# A minibinder on the β-sheet surface of peroxynitrite isomerase

The site on this peroxynitrite isomerase from Actinomycetes poses a mixed chemical problem. Its strands and adjoining loop place glutamates and glutamines beside glycines, a tyrosine and a methionine, so a binder has to cover nonpolar patches without leaving buried polar groups unpaired.

Target sequence: MSLHELVEPYEFLIGTWQGQGRGHYPTIESFEYTETITFSAVPGKPFLRYAQKTTNPDGAPMHTEVGYFRPRESGHIEFVLAQPMGQSELLEGTATVNDDGSLTIVLGYSEIHNSTTAKLVEQTARHYVFTPDRTAVHHEFDMAAVGEQMQNHLVADLHKIV

Starting binder: GVKVDPYERELIRRSVERYLERQKKRLREMGPKGGNLPSSISSPLEFFEWIVKNNPKLKEQLLYEVKAFSPNITLEEARELLREILKEAEQ

Folding the sequences together gives this model.
């Protein structure tokens, strides 16, 4: 596959990642889930397709999201997402290789637009830590929603399965 | 102080200024429950300094906003970084 030069440093993302997550927020009961994330490339294009889904312990579907992961020059990252709950989400941040070889992606900036019927989401942030061999990732999702202040909502640990 | 990449520093500024404006509006709409925020406070830096002095709960939340960009930052480092960023933005 012919990868765009901006995507080449992120070739390790391409494939499917799966693992376990948990969620908490003041307005809901805590829960657990299995998370599957797929990144795929479009030949010669400077982005990756992103798809995510979760299932509860009984295997029933819970959440999904789709979007585009857009690595830019100098480790800058743009992440564009559509949420079935009625939001569009644009995140920006940076990728940094740490001294131990792990890779941290911190997406601390967000632009959120809510549909008329959506629950209000004001702000989000995402961060990811990939192991030095890029076979596993710890990721966290923070949000400010429904009148609550910015706080962690989701934590998950995934490994690459293909 | 803490050094951040210029791109990340600009993202922090944009995010924090938007957050501060949103919280300032919310506090004023709350009337007395909003903690007696002076109507004369207008700039992001002025509101930040008022928060630091007068609203420990909002101060904690504001510093958490910086943690979204730099997970390992200490609270003292976050406070100093924000002050620097907001002061620069006034120029």
């Amino acid at each position: 596959m012919s990868l765009h030069e901006l995507v080449e440093p992120y070739e390790f993302l391409i494939g499917t990642w799966q693992g376990q997550g948990r969620g908490h927020y003041p307005t809901i009961e805590s829960f657990e889930y299995t998370e599957t994330i797929t990144f795929s490339a479009v030949p010669g294009k400077p982005f990756l397709r992103y798809a995510q889904k979760t299932t509860n312990p009984d295997g029933a579907p819970m959440h999904t999201e789709v979007g585009y992961f857009r690595p830019r020059e100098s480790g800058h990252i743009e992440f564009v997402l559509a949420q079935p709950m009625g939001q569009s989400e644009l995140l920006e941040g940076t990728a940094t290789v740490n001294d131990d070889g792990s890779l941290t992606i911190v997406l601390g900036y967000s632009e959120i637009h809510n549909s008329t019927t959506a629950k209000l989401v004001e702000q989000t942030a995402r961060h990811y830590v990939f192991t030095p061999d890029r076979t596993a990732v710890h990721h966290e999702f923070d949000m400010a929603a429904v009148g609550e202040q910015m706080q962690n909502h989701l934590v998950a640990d995934l490994h690459k399965i293909v | 102080g803490v050094k951040v990449d210029p791109y990340e520093r600009e993202l922090i500024r944009r995010s924090v200024e938007r957050y501060l404006e949103r919280q300032k509006k919310r506090l004023r709409e709350m009337g007395p429950k909003g903690g007696n925020l002076p109507s004369s406070i207008s700039s992001p830096l002025e509101f930040f300094e008022w928060i630091v002095k007068n609203n420990p709960k909002l101060k904690e939340q504001l510093l958490y906003e910086v943690k979204a960009f730099s997970p390992n930052i200490t609270l003292e480092e976050a406070r100093e970084l924000l002050r620097e960023i907001l002061k620069e933005a006034e120029q």

All structures and outcomes here come from computational prediction, and none from experiment. Target residues are always marked as such; all others belong to the binder.

At the start, binder helix 1 runs past target H76, E92, Y109, E111 and E122, while helix 3 meets target G108, Q123, Q149 and M150. Each design is made from, and compared with, the best sequence so far, called the baseline.

## Polar contacts around target Q123 and M150

Design 1 makes the mutation E65Q and is computed to be strongly unfavorable. In helix 3, E65 hydrogen-bonds to target Q123 and rests against target M150; with glutamine, the binder cannot be placed reliably. The mutation removes a charge while keeping nearly the same shape, and the contacts do not explain so large an effect.

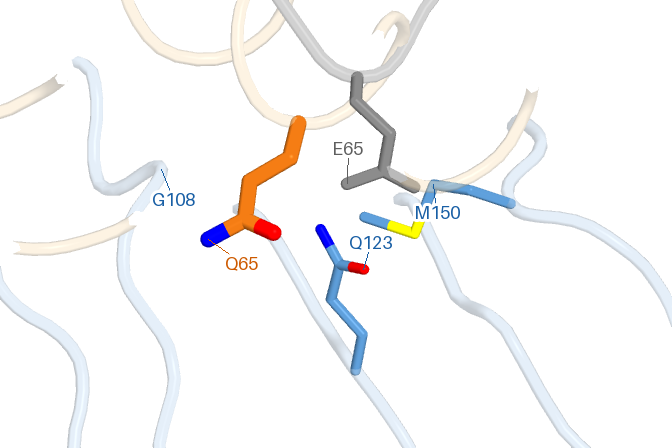
E65Q beside target G108, Q123 and M150, with the old side chain in gray, the new one in orange and target residues in blue. In every panel, a dashed line is a polar contact in that particular model; the text goes by what most predictions agree on, which may be fewer bonds.

Design 2, S15L in helix 1, is computed to be neutral and is not kept. Serine touches target Y109 and hydrogen-bonds to target Q123, whereas leucine, lacking a hydroxyl, only grazes them and target G108. Elsewhere, E8 gains a hydrogen bond to target T94, perhaps offsetting R14's lost polar links to target Y109 and E111.

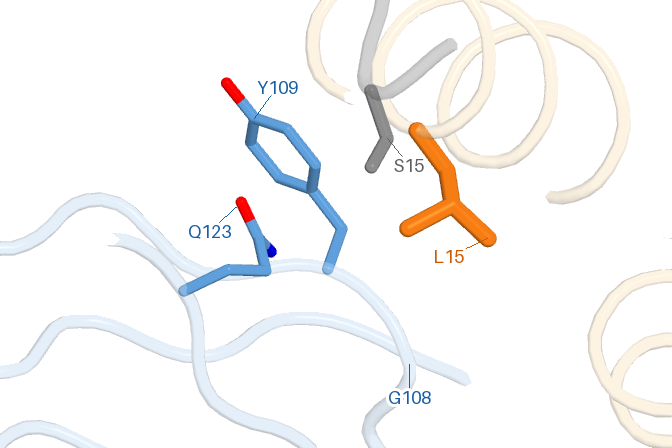
S15L with target G108, Y109 and Q123.

With R22A, design 3 matches the baseline in silico without replacing it. Alanine gives up arginine's salt bridge to target E122 and hydrogen bond to target Q123, while P71 picks up contact with target H127. These polar pairings may be worth little, as is common where water competes for them.

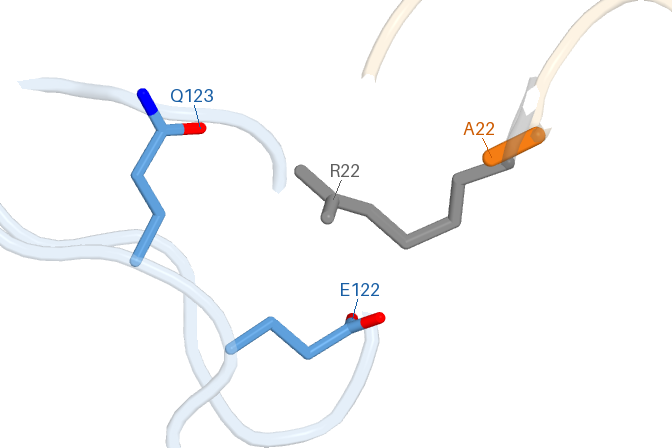
R22A with target E122 and Q123.

Design 4 carries Y64H and also comes out level, leaving the baseline in place. Tyrosine lies against target M150 and Q151 and hydrogen-bonds to the backbone of target N152. The shorter histidine holds no lasting contact, which suggests that these interactions are dispensable in this background.

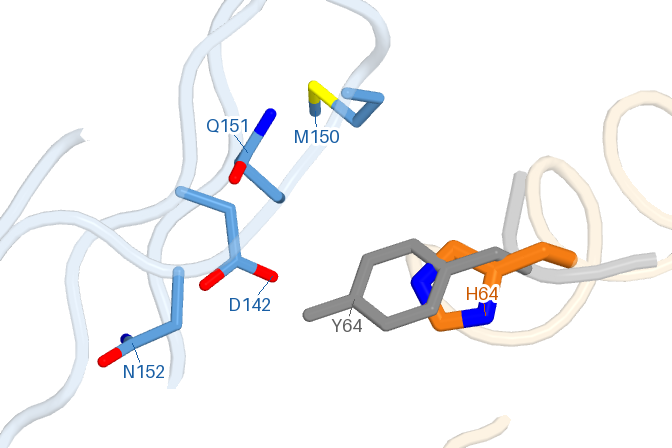
Y64H near target D142, M150, Q151 and N152.

Design 5, E65N, outperforms the start in silico and becomes the baseline. Asparagine keeps the hydrogen bond to target Q123 but leaves target M150. R14 gains a salt bridge to target E92, while R18 loses its links to target S110 and E111. Charge removal alone cannot be the reason, since glutamine is also uncharged; the shorter amide may simply sit better in this sequence.

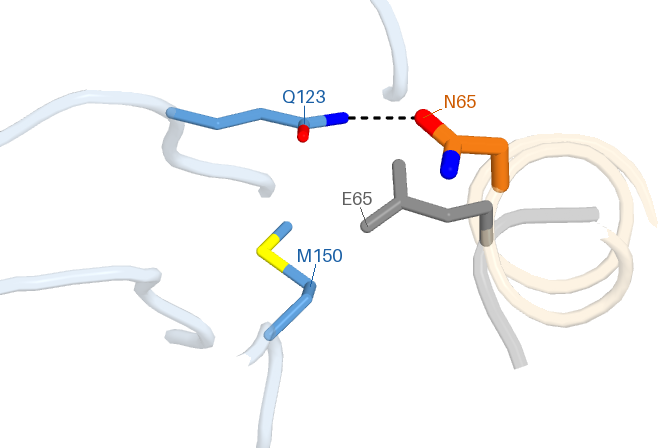
E65N with target Q123 and M150.

## Packing against the strands and the neighboring loop

In design 6, A68L is computed to be favorable and is carried forward with E65N. Alanine's contact is a backbone hydrogen bond to target H127, whereas leucine settles against target G108 and A125. Such small residues probably leave room for a larger nonpolar side chain to fill. Q61 also gains contact with target M150, although F69 loses target Y109.

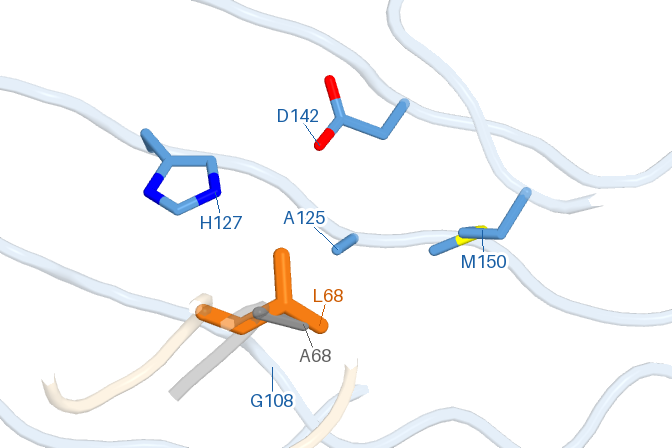
A68L among target G108, A125, H127, D142 and M150.

Design 7 combines Y7Q with F69I, underperforms in silico and is dropped. Y7 covers target H76, G93 and T94 and hydrogen-bonds to target E92; glutamine touches and hydrogen-bonds to target H76 alone. Position 69 shifts from target V106 and G108 to target Y109. Losing flat rings over glycines is a plausible cost, but neither mutation is tested alone.

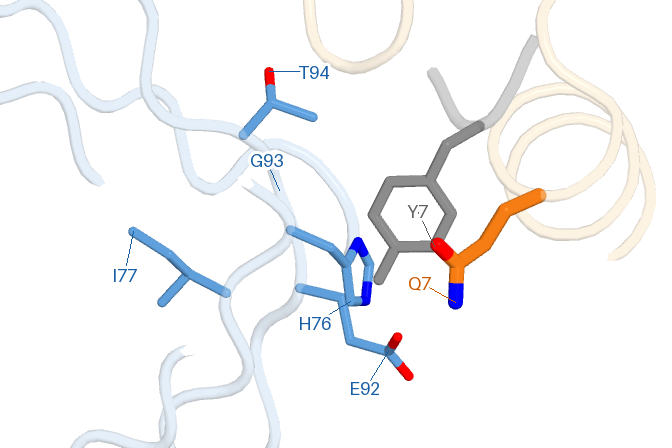
Y7Q with target H76, I77, E92, G93 and T94.

N65Q, in design 8, makes no appreciable computed difference, so N65 stays. Both amides hydrogen-bond to target Q123, while L68 moves from target G108 toward target M150. This sequence differs from design 1 only by A68L, suggesting that the leucine makes glutamine tolerable.

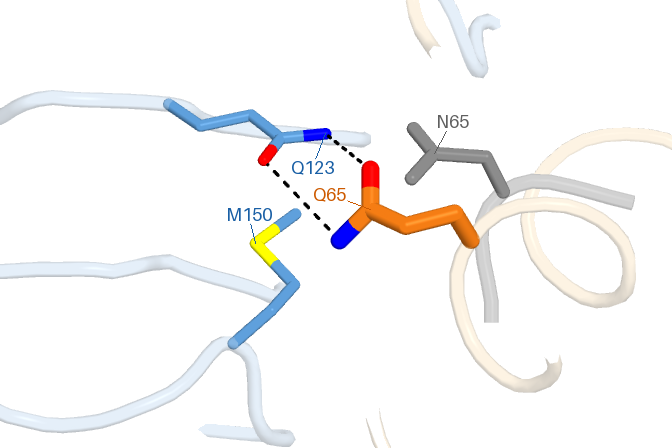
N65Q with target Q123 and M150.

Design 9 pairs L11H with Y64L and underperforms by a wide margin in silico. In the baseline, L11 lies against target E92 and Y109, and Y64 touches target M150 and hydrogen-bonds to target D142. The variant has no dependable bound arrangement and is discarded. A polar ring may suit position 11 poorly, and leucine cannot replace tyrosine's hydroxyl, but the two effects are inseparable here.

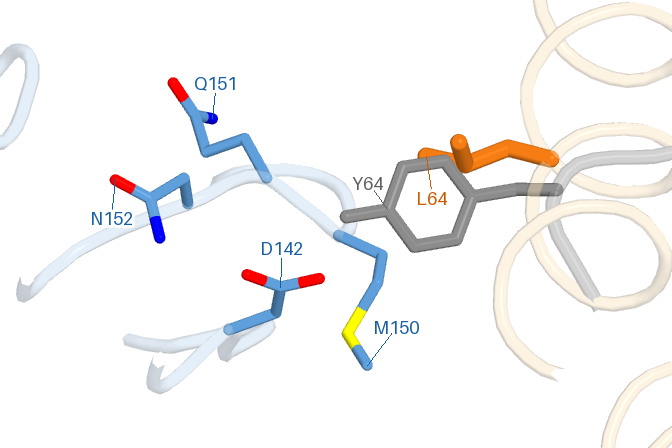
Y64L laid onto the earlier design's pose, with target D142, M150, Q151 and N152.

Design 10, L11F with Q61K, is computed to be strongly unfavorable and is set aside. Before the change, Q61 contacts target Q149 and M150, hydrogen-bonding to the latter's backbone; afterward, the binder's placement is uncertain. Phenylalanine might crowd leucine's spot by target E92 and Y109, or lysine might fail to replace the amide.

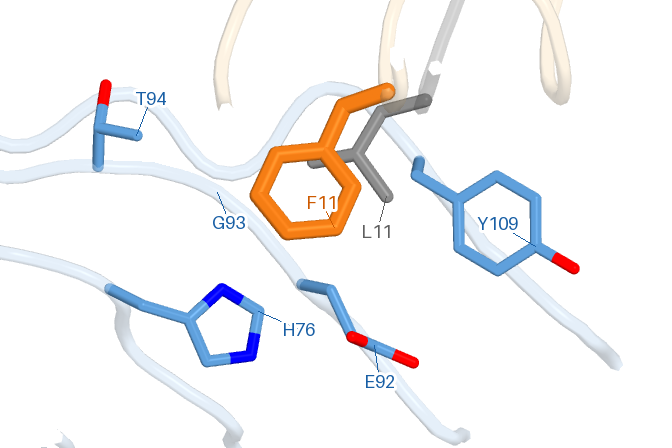
L11F with target H76, E92, G93, T94 and Y109.

Design 11 joins N65Q to R79I and outperforms the baseline in silico, so both are kept alongside A68L. Position 65 retains its hydrogen bond to target Q123, and position 79, in helix 4, has no persistent target contact before or after. Since N65Q alone is neutral, R79I appears to matter, by itself or in combination. The contacts do not show why.

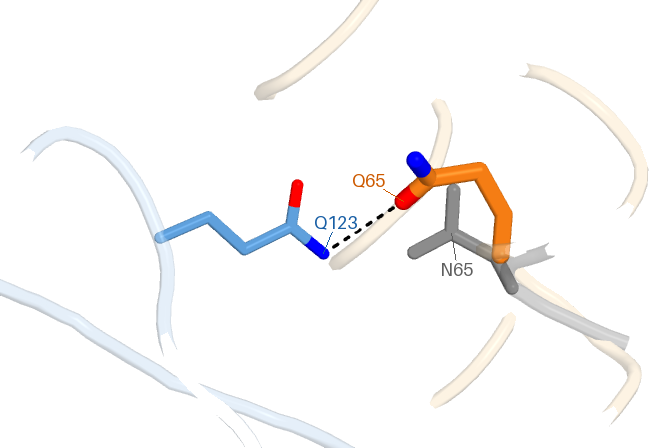
N65Q with target Q123.

Y7F and Y64D together, in design 12, are computed to be strongly unfavorable and are not kept. Phenylalanine still meets target H76 and T94 but loses target G93 and the hydrogen bond to target E92. Aspartate gives up tyrosine's packing against target M150 and Q151. As histidine is tolerated there earlier, repulsion from target D142 seems likelier than lost packing, though the missing hydroxyl at position 7 could equally be responsible.

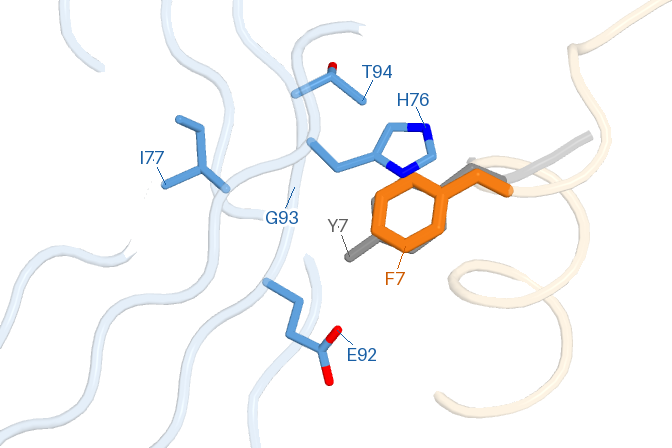
Y7F with target H76, I77, E92, G93 and T94.

Design 13, L11A plus R22F, falls far below the baseline in silico and is dropped. No reliable complex emerges. Alanine is probably too short to cover target E92 and Y109, and phenylalanine cannot form arginine's salt bridge to target E122. The neutral R22A result points toward L11A, although a bulky ring at position 22 may carry its own cost.

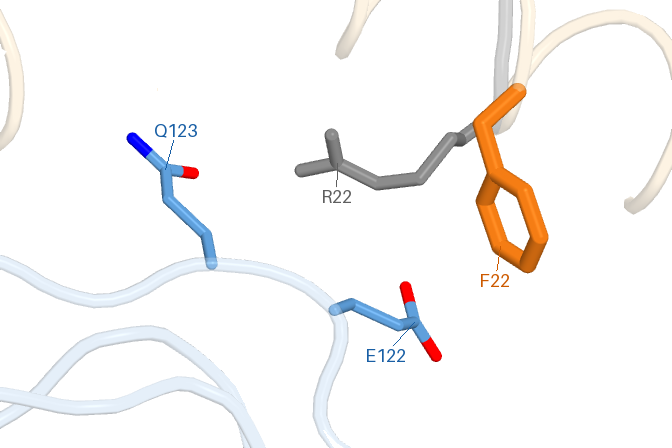
R22F laid onto the earlier design's pose, with target E122 and Q123.

## The polar surface at target E111, E122 and Q149

Design 14 introduces R18K and is computed to be neutral, so the baseline stands. Arginine here leans on target Y109 and E111, while lysine forms a salt bridge to target E111 and a hydrogen bond to the backbone of target S110. R14 loses its own bridge to that glutamate, so one pairing may merely replace another.

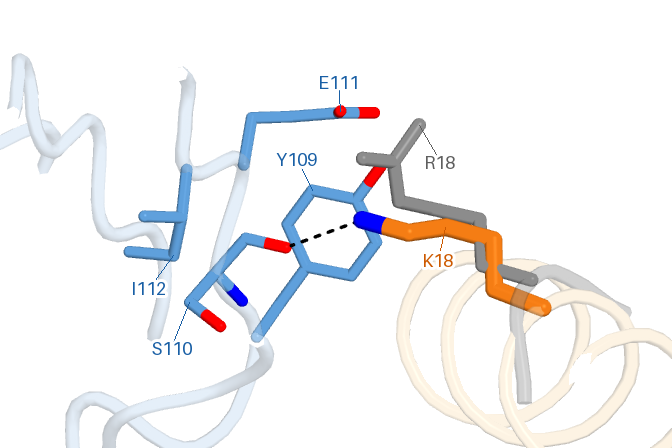
R18K with target Y109, S110, E111 and I112.

With S15T and R22M, design 15 roughly ties the baseline in silico and is not adopted. Threonine only brushes target Y109, where serine sits snugly, and methionine skims target E122 without arginine's salt bridge or its hydrogen bond to target Q123. New polar links from R18 to target S110 and E111 may compensate.

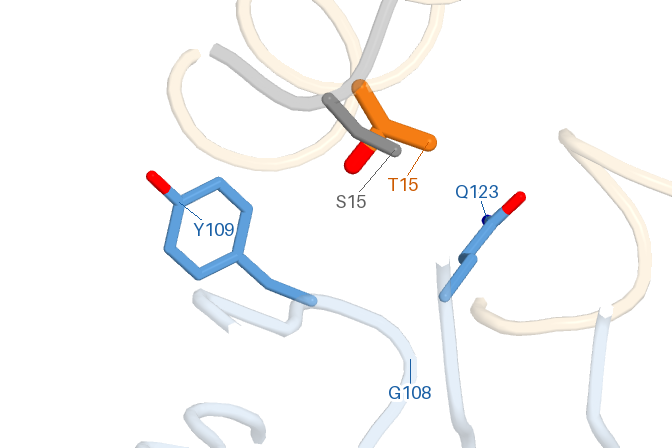
S15T with target G108, Y109 and Q123.

Design 16, Q61K alone, underperforms in silico, and Q61 stays. Lysine still touches target Q149 but loses glutamine's hydrogen bonds to that residue and to the backbone of target M150. An amide both donates and accepts hydrogen bonds, which probably suits this loop better than a donor alone. The loss is smaller than in design 10, hinting that L11F adds to the cost there, though the baselines differ.

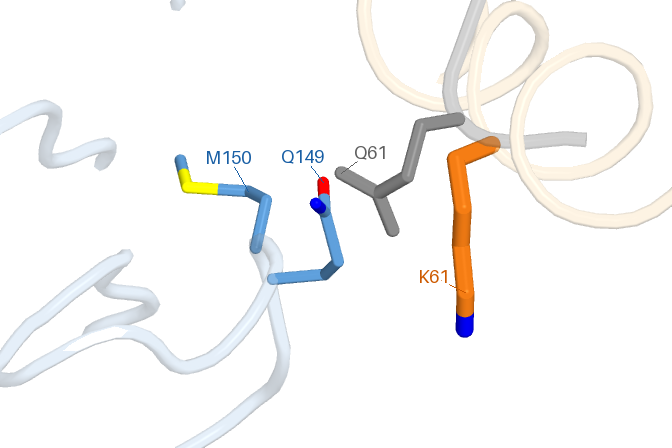
Q61K with target Q149 and M150.

Design 17 combines R18K with S70I, is computed to be favorable and becomes the baseline. K18 again pairs with target E111 and the backbone of target S110, while loop position 70 makes no sustained target contact as either residue. Q23 gains a hydrogen bond to target Q149, and Y64 to target D142 and N152, as E8 lets go of target T94 and R14 of target E111. Because R18K alone is neutral, S70I seems to help indirectly, possibly together with the lysine.

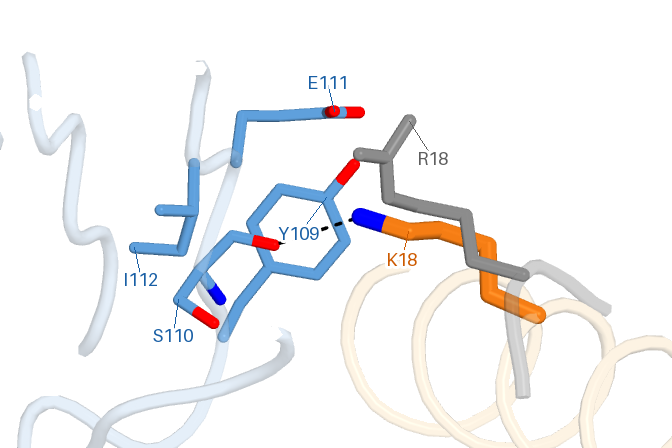
R18K beside target Y109, S110, E111 and I112.

## The whole interface

Design 17 is the best overall and far outperforms the start in silico. It differs from the start by R18K, E65Q, A68L, S70I and R79I.

Final binder: GVKVDPYERELIRRSVEKYLERQKKRLREMGPKGGNLPSSISSPLEFFEWIVKNNPKLKEQLLYQVKLFIPNITLEEAIELLREILKEAEQ

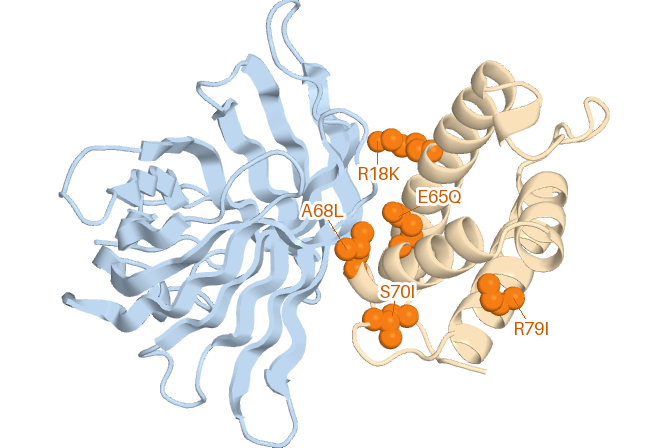
The final complex, with the target in pale blue, the binder in pale orange and side chains that differ from the start as orange spheres.

On helix 1, the predictions favor tyrosine at position 7, reaching target H76, E92 and T94, and leucine at 11, against target E92 and Y109. Every design that replaces either fares worse, though always with a second mutation present. Position 18 accepts arginine or lysine near target E111, while 15 and 22 can give up their polar contacts at little computed cost.

On helix 3, they favor leucine over alanine at 68, near target A125 and M150, and glutamine at 61 for the loop at target Q149. Position 65 suits an amide facing target Q123, with glutamine tolerated only in designs that carry L68. Isoleucines at 70 and 79 accompany gains without steady target contact. The predictions argue against lysine at 61 and, less certainly, against leucine or aspartate at 64, where tyrosine can both lie against target M150 and hydrogen-bond to target D142.